Workshop: how antibody variants fare against an HPt domain

Target, HPt domain-containing protein from Schleiferiaceae: MGNLFSLRQLEELSGGMSEFVDSMIETFLEHTPTQLNDLVKAFKEGRWVDMGNLAHKIKPSIDLFEIPGIQQTIRDVEKIGKSGAPTPDLESKVMEVQNVLNEVFKQLRNR
Starting design, antibody heavy chain (H:) and light chain (L:), each numbered sequentially: VH: QVQLQQSGAELVRPGTSVKISCKASGYTFTIPWFGWVKQRPGHGLEWIGDIFTVFDKVNYNEKFKGKATLTADTSSSTAYMQLSSLTSEDSAVYFCATHYKYGQYWGQGTTLTVSS VL: DIQMTQSSSSFSVSLGDRTTITCKASEDVSNRLAWFQQKPGNAPRLLISGASTLQTGVPSRFSGSGSGKDYTLSITSLQTEDVATYYCQQYNKFPITFGGGTKLEIK

This is the structural model for those sequences.
């Protein structure tokens, strides 16, 4: 199974200082799993606006790591959540975000 | 090119608070990180702390915990530092800095004078 | 915290001379070491990162070397515009820490 992320953008944005790439990865691994768990909980509890706001918070991390499978998916979850009106495909989108991010966390921890 | 513009000089009384801003421009991506540095005559450069804006995560030098509060508004690419319970020891020039592409960019500095 | 020591607070140097500025870390910083130039009234300017990587736009008369705990900034053929204070910085561990600075003056 190949990597679901790229460090290319992080390395470019670090200004050539590899310590900042490592610090950004460490911070992502410390912080984003909690945000993801809260997003999934908000979905399960029907708190649509809270779910959308959490998707908004996670979105920059997905873009920064260039996670291609869910860049649009997280934007869809944000939009649906902020509308307050769940769609029939919302559950599949939330599960996709969860599954992909959990695999990204695993891959980053083992790199 | 990335430019960091800080808010202007401040003259304040002891015991008050001040909020210094640092606005980034000239970039094509969200600025992921801002650092803050204090400089007093005879004390050189001191790292206050930094904020990973993408993750809303703040790291403080232990010396500045309780003194400095770092926040950011990613939509406007502006970082903020609030300094509380000001004393004369807080009189200094404060710099913000970031990493962007293959460079490090610094704001022009904000002079804070705490006068009794 | 990692202490960064620059043993000389100032040097007086003749134009055109070679000079070196040293920086000692209290523990191994694995070449995560930067050098800054600062002139009065200005923000610090990054010269060197990674102990030896010269930044774009910095004159080639500047160079960095060293490893472990011991690092050196060298300036060959000193120019008038090189009169400044020079700081080392380690970024191996948080908090990021700076040396006390070394001021270069012209004789």
């Amino acid at each position: 199974m190949g990597n679901l992320f790229s460090l290319r953008q992080l390395e470019e944005l670090s200004g050539g200082m590899s310590e900042f790439v490592d610090s950004m990865i460490e911070t992502f691994l410390e912080h984003t799993p909690t945000q993801l768990n809260d997003l999934v909980k908000a979905f399960k509890e029907g708190r649509w606006v809270d779910m959308g706001n959490l998707a908004h918070k996670i979105k920059p991390s997905i873009d920064l790591f260039e996670i291609p499978g869910i860049q649009q998916t997280i934007r869809d979850v944000e939009k649906i959540g902020k509308s307050g009106a769940p769609t029939p495909d919302l559950e599949s989108k939330v599960m996709e975000v969860q599954n992909v991010l959990n695999e990204v966390f695993k891959q980053l921890r083992n790199r | 090119q990335v430019q960091l513009q800080q808010s202007g000089a401040e003259l304040v009384r002891p015991g008050t608070s001040v909020k210094i801003s640092c606005k980034a421009s000239g970039y094509t991506f969200t600025i992921p990180w801002f650092g803050w540095v204090k400089q007093r005559p005879g004390h050189g450069l001191e790292w206050i702390g930094d904020i990973f804006t993408v993750f809303d995560k703040v790291n403080y030098n232990e010396k500045f915990k309780g003194k400095a509060t770092l926040t950011a508004d990613t939509s406007s690419s502006t970082a903020y530092m609030q300094l509380s319970s000001l004393t004369s020891e807080d009189s200094a020039v404060y710099f913000c800095a970031t990493h962007y592409k293959y460079g490090q960019y610094w704001g022009q500095g904000t002079t804070l004078t705490v006068s009794s | 915290d990692i202490q960064m020591t620059q043993s000389s607070s100032s040097f007086s140097v003749s134009l055109g001379d070679r000079t070196t500025i040293t920086c000692k870390a209290s523990e191994d910083v694995s070449n995560r070491l930067a050098w800054f130039q600062q002139k009065p009234g200005n923000a610090p300017r990054l010269l060197i990162s990674g102990a030896s990587t010269l930044q774009t736009g910095v004159p080639s008369r500047f160079s960095g070397s060293g490893s472990g705990k011991d690092y050196t900034l060298s300036i060959t053929s000193l120019q008038t515009e090189d009169v400044a204070t020079y700081y080392c910085q380690q970024y191996n561990k948080f908090p990021i820490t700076f040396g006390g600075g070394t001021k270069l003056e012209i004789k």

Every structure and every binding outcome below comes from computer prediction; none has been measured.

1. Problem: Up, down, or flat: predicted binding after H:D56N + H:H99N, made together on the starting design?
Solution: Down, plainly. H:D56, in CDR-H2, has no steady target contact at the start. H:H99, in CDR-H3, lies against target S14, M17 and F20. The variant's pose is too uncertain to show what either asparagine does. One inference is that asparagine, small and polar, suits the greasy M17 and F20 poorly, but the pair cannot be separated. The starting design remains the running best.

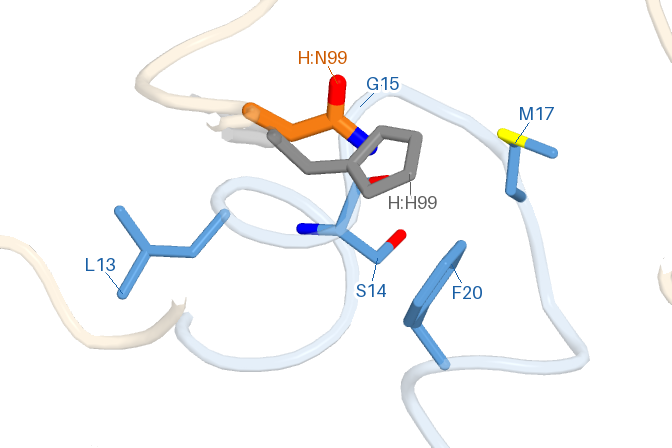
Close-up of H:H99N, the variant laid onto the earlier design's pose, with the old side chain gray, the new one orange and target L13, S14, G15, M17 and F20 blue. Here and below, any dashes link polar atoms that lie close in one sampled model; the discussion ignores those that don't recur across predictions.

2. Problem: Is the predicted effect of H:G103I on affinity positive, negative, or null?
Solution: Null. H:G103 sits late in CDR-H3 and makes only a faint contact with target G15. Isoleucine brings a much larger greasy side chain, yet it finds no steady partner on the target. The likely reading is that bulk added here points at nothing useful. The replacement is not carried forward.

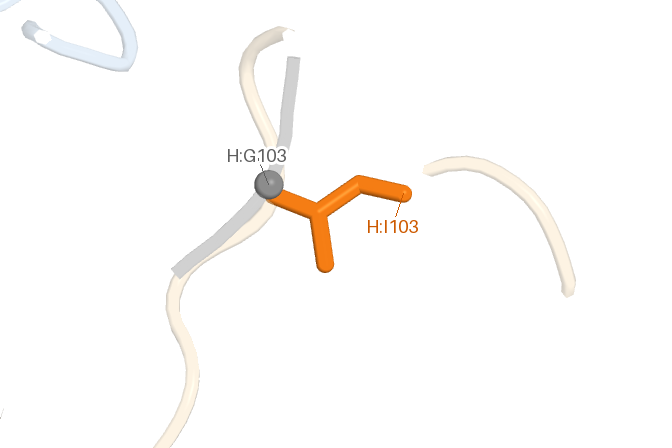
Close-up of H:G103I, the old binder laid onto the new pose, with no target residue close enough to be drawn.

3. Problem: Does H:D56P make this binder stickier to the target, as predicted?
Solution: No, less sticky. The aspartate in CDR-H2 has no steady target contact in the running best, so no lost contact explains the drop, and the proline variant has no reliable pose to inspect. Proline is rigid and uncharged, so it may disturb the loop that holds its neighbors in place; that is an inference. Aspartate stays.

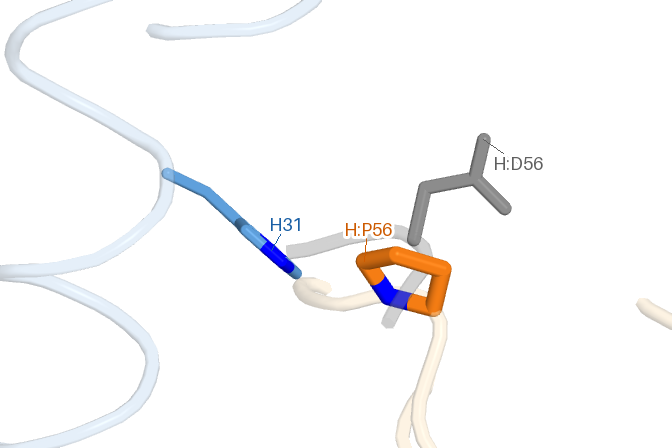
Close-up of H:D56P, with target H31 drawn.

4. Problem: Answer with up, down, or flat: how does the H:V54M + L:F94Y variant affect predicted binding?
Solution: Down, plainly. H:V54, in CDR-H2, nestles against target P60, S61 and L64, while L:F94, in CDR-L3, only grazes target S23. Neither new side chain is placed with confidence. Methionine is longer and more flexible than valine, so it may fit the spot by P60 and L64 less neatly, though the tyrosine could equally share the blame. Both replacements are dropped.

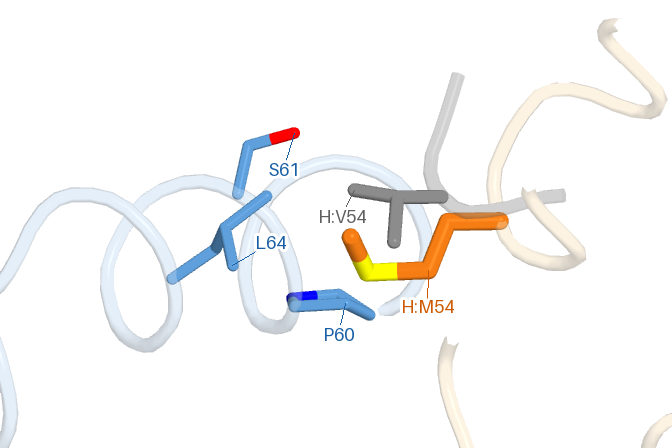
Close-up of H:V54M, with target P60, S61 and L64 drawn.

5. Problem: Up, down, or flat: predicted binding after H:P32L + L:K93I?
Solution: Up, plainly. In CDR-H1, H:P32 touches only target M24; leucine in its place reaches L13, M24 and L64. L:K93, in CDR-L3, has no steady target contact, and neither does the isoleucine. Elsewhere H:V54 gives up S61. The contacts point to leucine's larger greasy surface among greasy target residues as the likely source of the gain, but the edits are not tested apart. Both enter the running best.

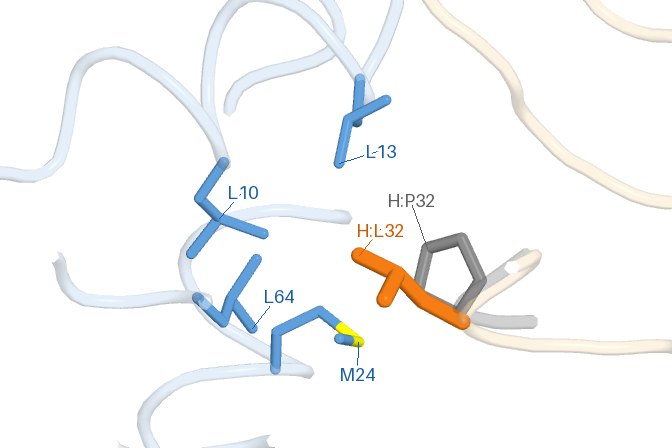
Close-up of H:P32L, with target L10, L13, M24 and L64 drawn.

6. Problem: Is the predicted effect of H:K57N + L:N31R on affinity positive, negative, or null?
Solution: Negative, and by a large margin. H:K57, at the end of CDR-H2, lies along target T27 and H31 in the running best. L:N31, in CDR-L1, has no steady target contact. The variant's pose is too unsure to show the new contacts. Asparagine is shorter than lysine and carries no charge, which may cost something, but the added arginine could also contribute. Neither replacement is kept.

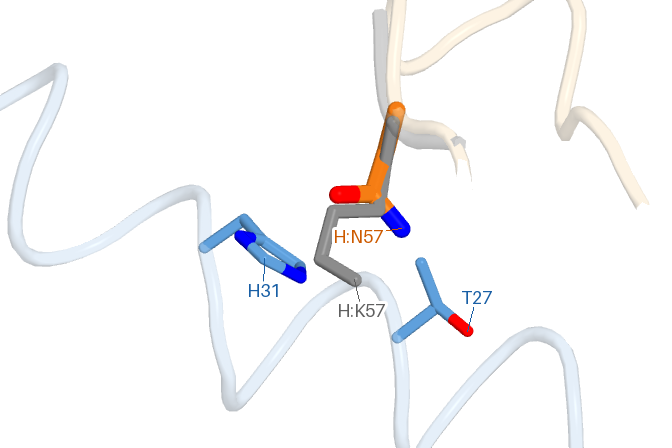
Close-up of H:K57N, with target T27 and H31 drawn.

7. Problem: Does L:Y91R make this binder stickier to the target, as predicted?
Solution: Yes, much stickier. The tyrosine in CDR-L3 already rests against target E19 and hydrogen-bonds to it. Arginine forms a salt bridge with E19 instead. Around it, L:R32 gains a salt bridge with target E26, the backbone of L:G50 gains a hydrogen bond to E19, and H:K101 settles against target L13. As a single replacement, this one earns the credit: a positive charge facing an acidic residue is the natural explanation. L:R91 joins the running best.

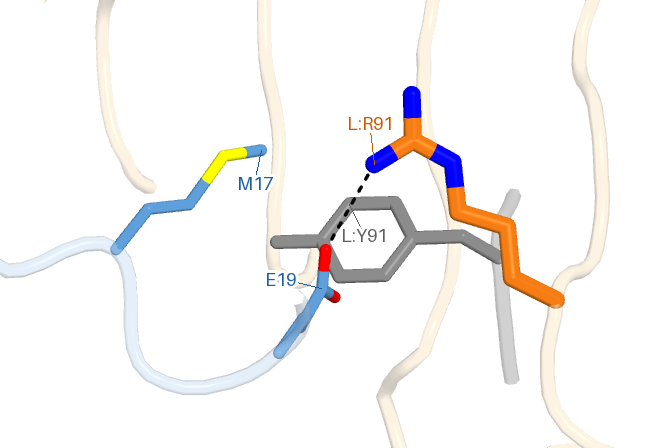
Close-up of L:Y91R, with target M17 and E19 drawn.

8. Problem: Answer with up, down, or flat: how does the H:H99V + H:Q104E variant affect predicted binding?
Solution: Up, plainly. In CDR-H3, valine keeps the histidine's contacts with target S14, M17 and F20 but loses its side-chain hydrogen bond to the S14 backbone. H:Q104 has no steady target contact; glutamate there just grazes M17. Nearby, H:Y100 gains a backbone-to-backbone hydrogen bond with target G15, while H:K101 loses one with L13. Valine's greasy character may suit M17 and F20, though the two edits are never separated. Both are carried forward.

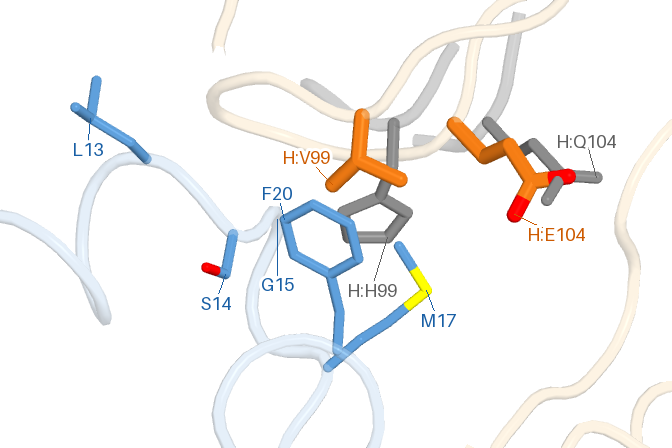
Close-up of H:H99V + H:Q104E, with target L13, S14, G15, M17 and F20 drawn.

9. Problem: Up, down, or flat: predicted binding after H:L32F + H:F52S?
Solution: Down, by a large margin. In CDR-H1, phenylalanine keeps L13 and M24, trades away L64, and picks up target L10 and F20. In CDR-H2, H:F52 sits firmly against target M24 and T27, while serine hardly reaches them. The small, polar serine leaves M24 with less greasy cover, a plausible cause, but the change at H:32 may matter too. The running best keeps H:L32 and H:F52.

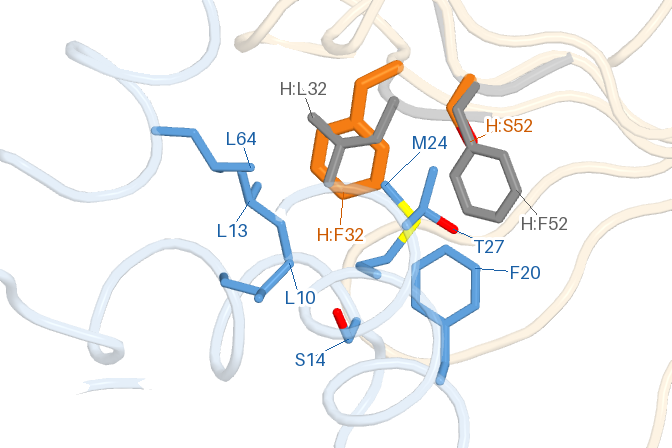
Close-up of H:L32F + H:F52S, with target L10, L13, S14, F20, M24, T27 and L64 drawn.

10. Problem: Is the predicted effect of H:W33I + H:F52M on affinity positive, negative, or null?
Solution: Negative, and strongly so. H:W33, in CDR-H1, covers target F20; isoleucine leaves F20 and touches M24 instead. At H:52, methionine holds the same partners as phenylalanine, M24 and T27. Beyond the edits, H:L32 loses M24, H:F55 loses L64, and the backbone of H:D56 loses its hydrogen bond to H31, although L:R91 now touches F20. Losing a broad aromatic surface beside F20 may be part of the cost; the share of each edit is unknown.

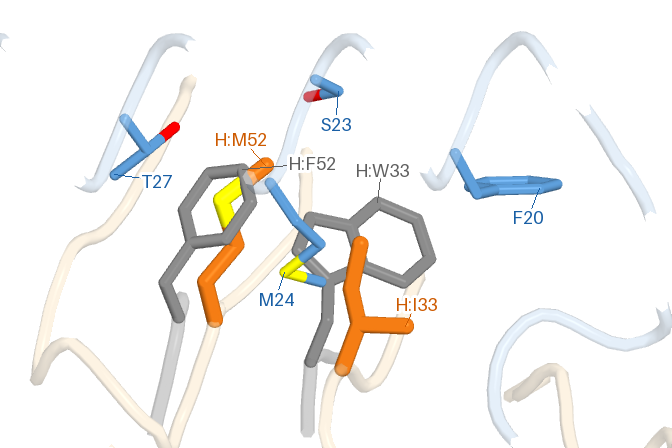
Close-up of H:W33I + H:F52M, with target F20, S23, M24 and T27 drawn.

11. Problem: Does H:K57N + H:V99L make this binder stickier to the target, as predicted?
Solution: No, far less sticky. Asparagine at H:57 keeps target T27 but lets go of H31. Leucine at H:99 touches the same S14, M17 and F20 as valine. H:V54 loses L64 and the H:F55 backbone loses a hydrogen bond to H31, while H:K101 gains backbone hydrogen bonds with E12 and G15. The lost lysine charge is one possible factor, and the leucine's share stays open. The running best is unchanged.

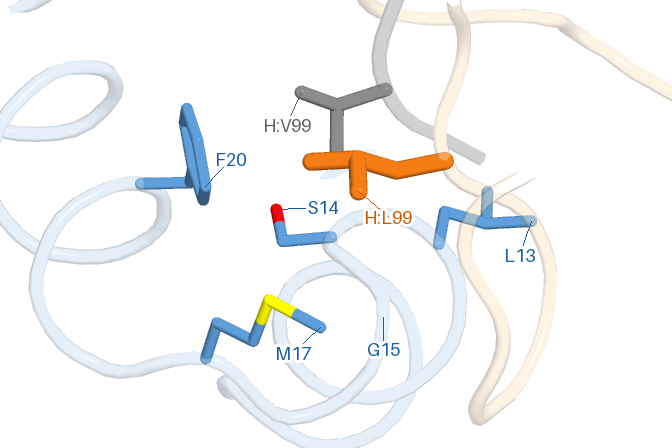
Close-up of H:V99L, with target L13, S14, G15, M17 and F20 drawn.

12. Problem: Answer with up, down, or flat: how does the H:K57S variant affect predicted binding?
Solution: Down, by a large margin, and this time one replacement stands alone. Serine still touches target H31 but no longer T27. The salt bridge inside the binder between H:D56 and H:K57 disappears, as does the H:D56 backbone hydrogen bond to H31, and H:F55 loses L64. Serine is short and uncharged, so it probably can neither span T27 nor steady the loop through H:D56. Lysine stays.

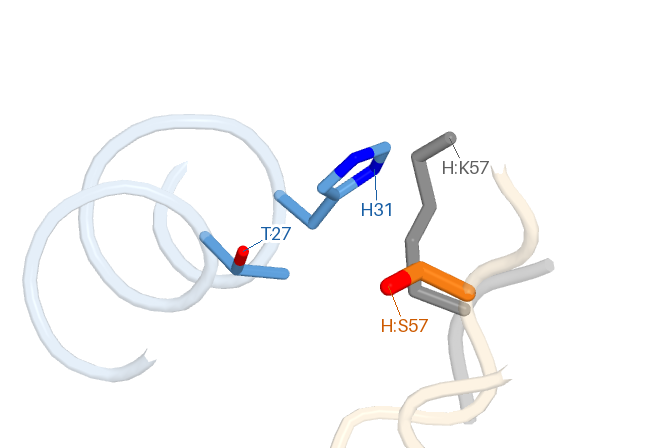
Close-up of H:K57S, with target T27 and H31 drawn.

13. Problem: Up, down, or flat: predicted binding after H:Y102F?
Solution: Flat. The tyrosine in CDR-H3 only skims target G15 in the running best, and phenylalanine does the same. The two differ by one hydroxyl group, which has no recorded partner on the target, so its removal probably costs little. The replacement is not adopted.

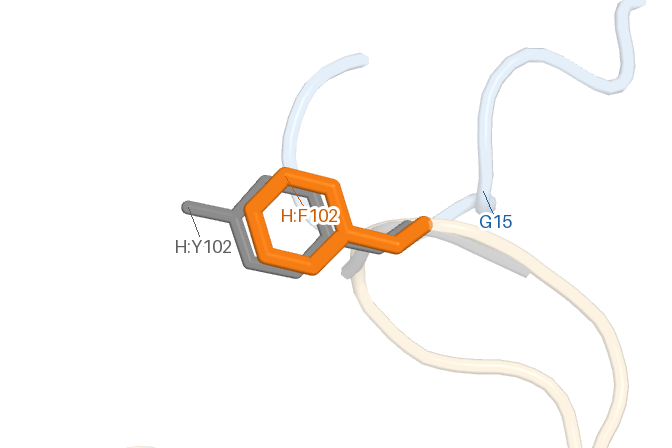
Close-up of H:Y102F, with target G15 drawn.

14. Problem: Is the predicted effect of H:F55M + H:K57N on affinity positive, negative, or null?
Solution: Negative, and by a large margin. H:F55, in CDR-H2, lies against target M24, T27, F28, S61, L64 and F65, and its backbone hydrogen-bonds to H31. Methionine keeps only M24 and T27. H:N57 holds T27 and gains a hydrogen bond to H31, while H:V54 loses L64. Phenylalanine's flat aromatic ring probably fills this greasy region better, but H:K57N travels with it, so the blame is shared.

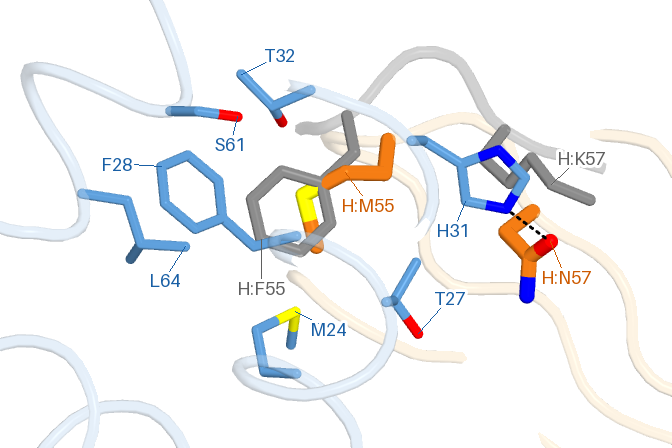
Close-up of H:F55M + H:K57N, with target M24, T27, F28, H31, T32, S61 and L64 drawn.

15. Problem: Does H:K57N, on its own, make this binder stickier to the target, as predicted?
Solution: No, plainly less sticky. Asparagine still touches target T27 and H31 and even adds a hydrogen bond to H31, so the target contacts do not explain the drop. What does go is the lysine's positive charge, and with it any salt bridge to H:D56; that may be the cost. The running best keeps H:K57.

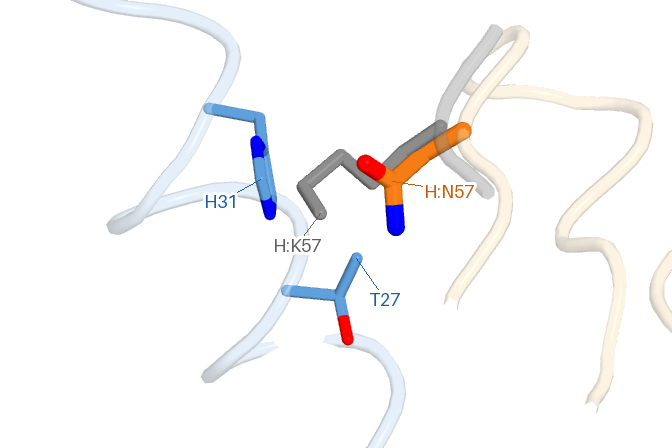
Close-up of H:K57N, with target T27 and H31 drawn.

The running best is now the overall best, predicted to bind far better than the starting design. It carries H:P32L, H:H99V, H:Q104E, L:Y91R and L:K93I.

Final design: VH: QVQLQQSGAELVRPGTSVKISCKASGYTFTILWFGWVKQRPGHGLEWIGDIFTVFDKVNYNEKFKGKATLTADTSSSTAYMQLSSLTSEDSAVYFCATVYKYGEYWGQGTTLTVSS VL: DIQMTQSSSSFSVSLGDRTTITCKASEDVSNRLAWFQQKPGNAPRLLISGASTLQTGVPSRFSGSGSGKDYTLSITSLQTEDVATYYCQQRNIFPITFGGGTKLEIK

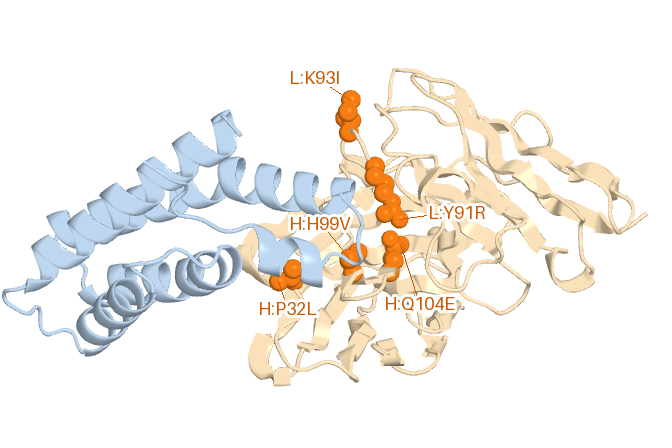
The whole final complex, target pale blue and binder pale orange, with the side chains that differ from the start as orange spheres.

What this target wants from a binder

The predictions favor two kinds of surface. The heavy chain supplies a greasy one: H:L32, H:W33, H:F52, H:V54 and H:F55 cover target L13, F20, M24, F28, P60, L64 and F65, and H:V99 sits by M17 and F20. Leucine at H:32 and valine at H:99 each arrive in a favorable pair, so their own credit is likely rather than proven. Large aromatics look worth keeping at H:33, H:52 and H:55, though each was changed only alongside another residue.

The light chain supplies positive charge for the acidic target residues E19, D22 and E26. Arginine at L:91 is the clearest lesson, since it was tested alone; L:R32 complements it, and H:K101 pairs with target E12.

Keep lysine at H:57: asparagine and serine each lower predicted binding on their own. Avoid proline at H:56, and be wary of small polar side chains where the binder meets greasy residues. H:102 and H:103 look tolerant of the single changes tried, so they offer little to gain.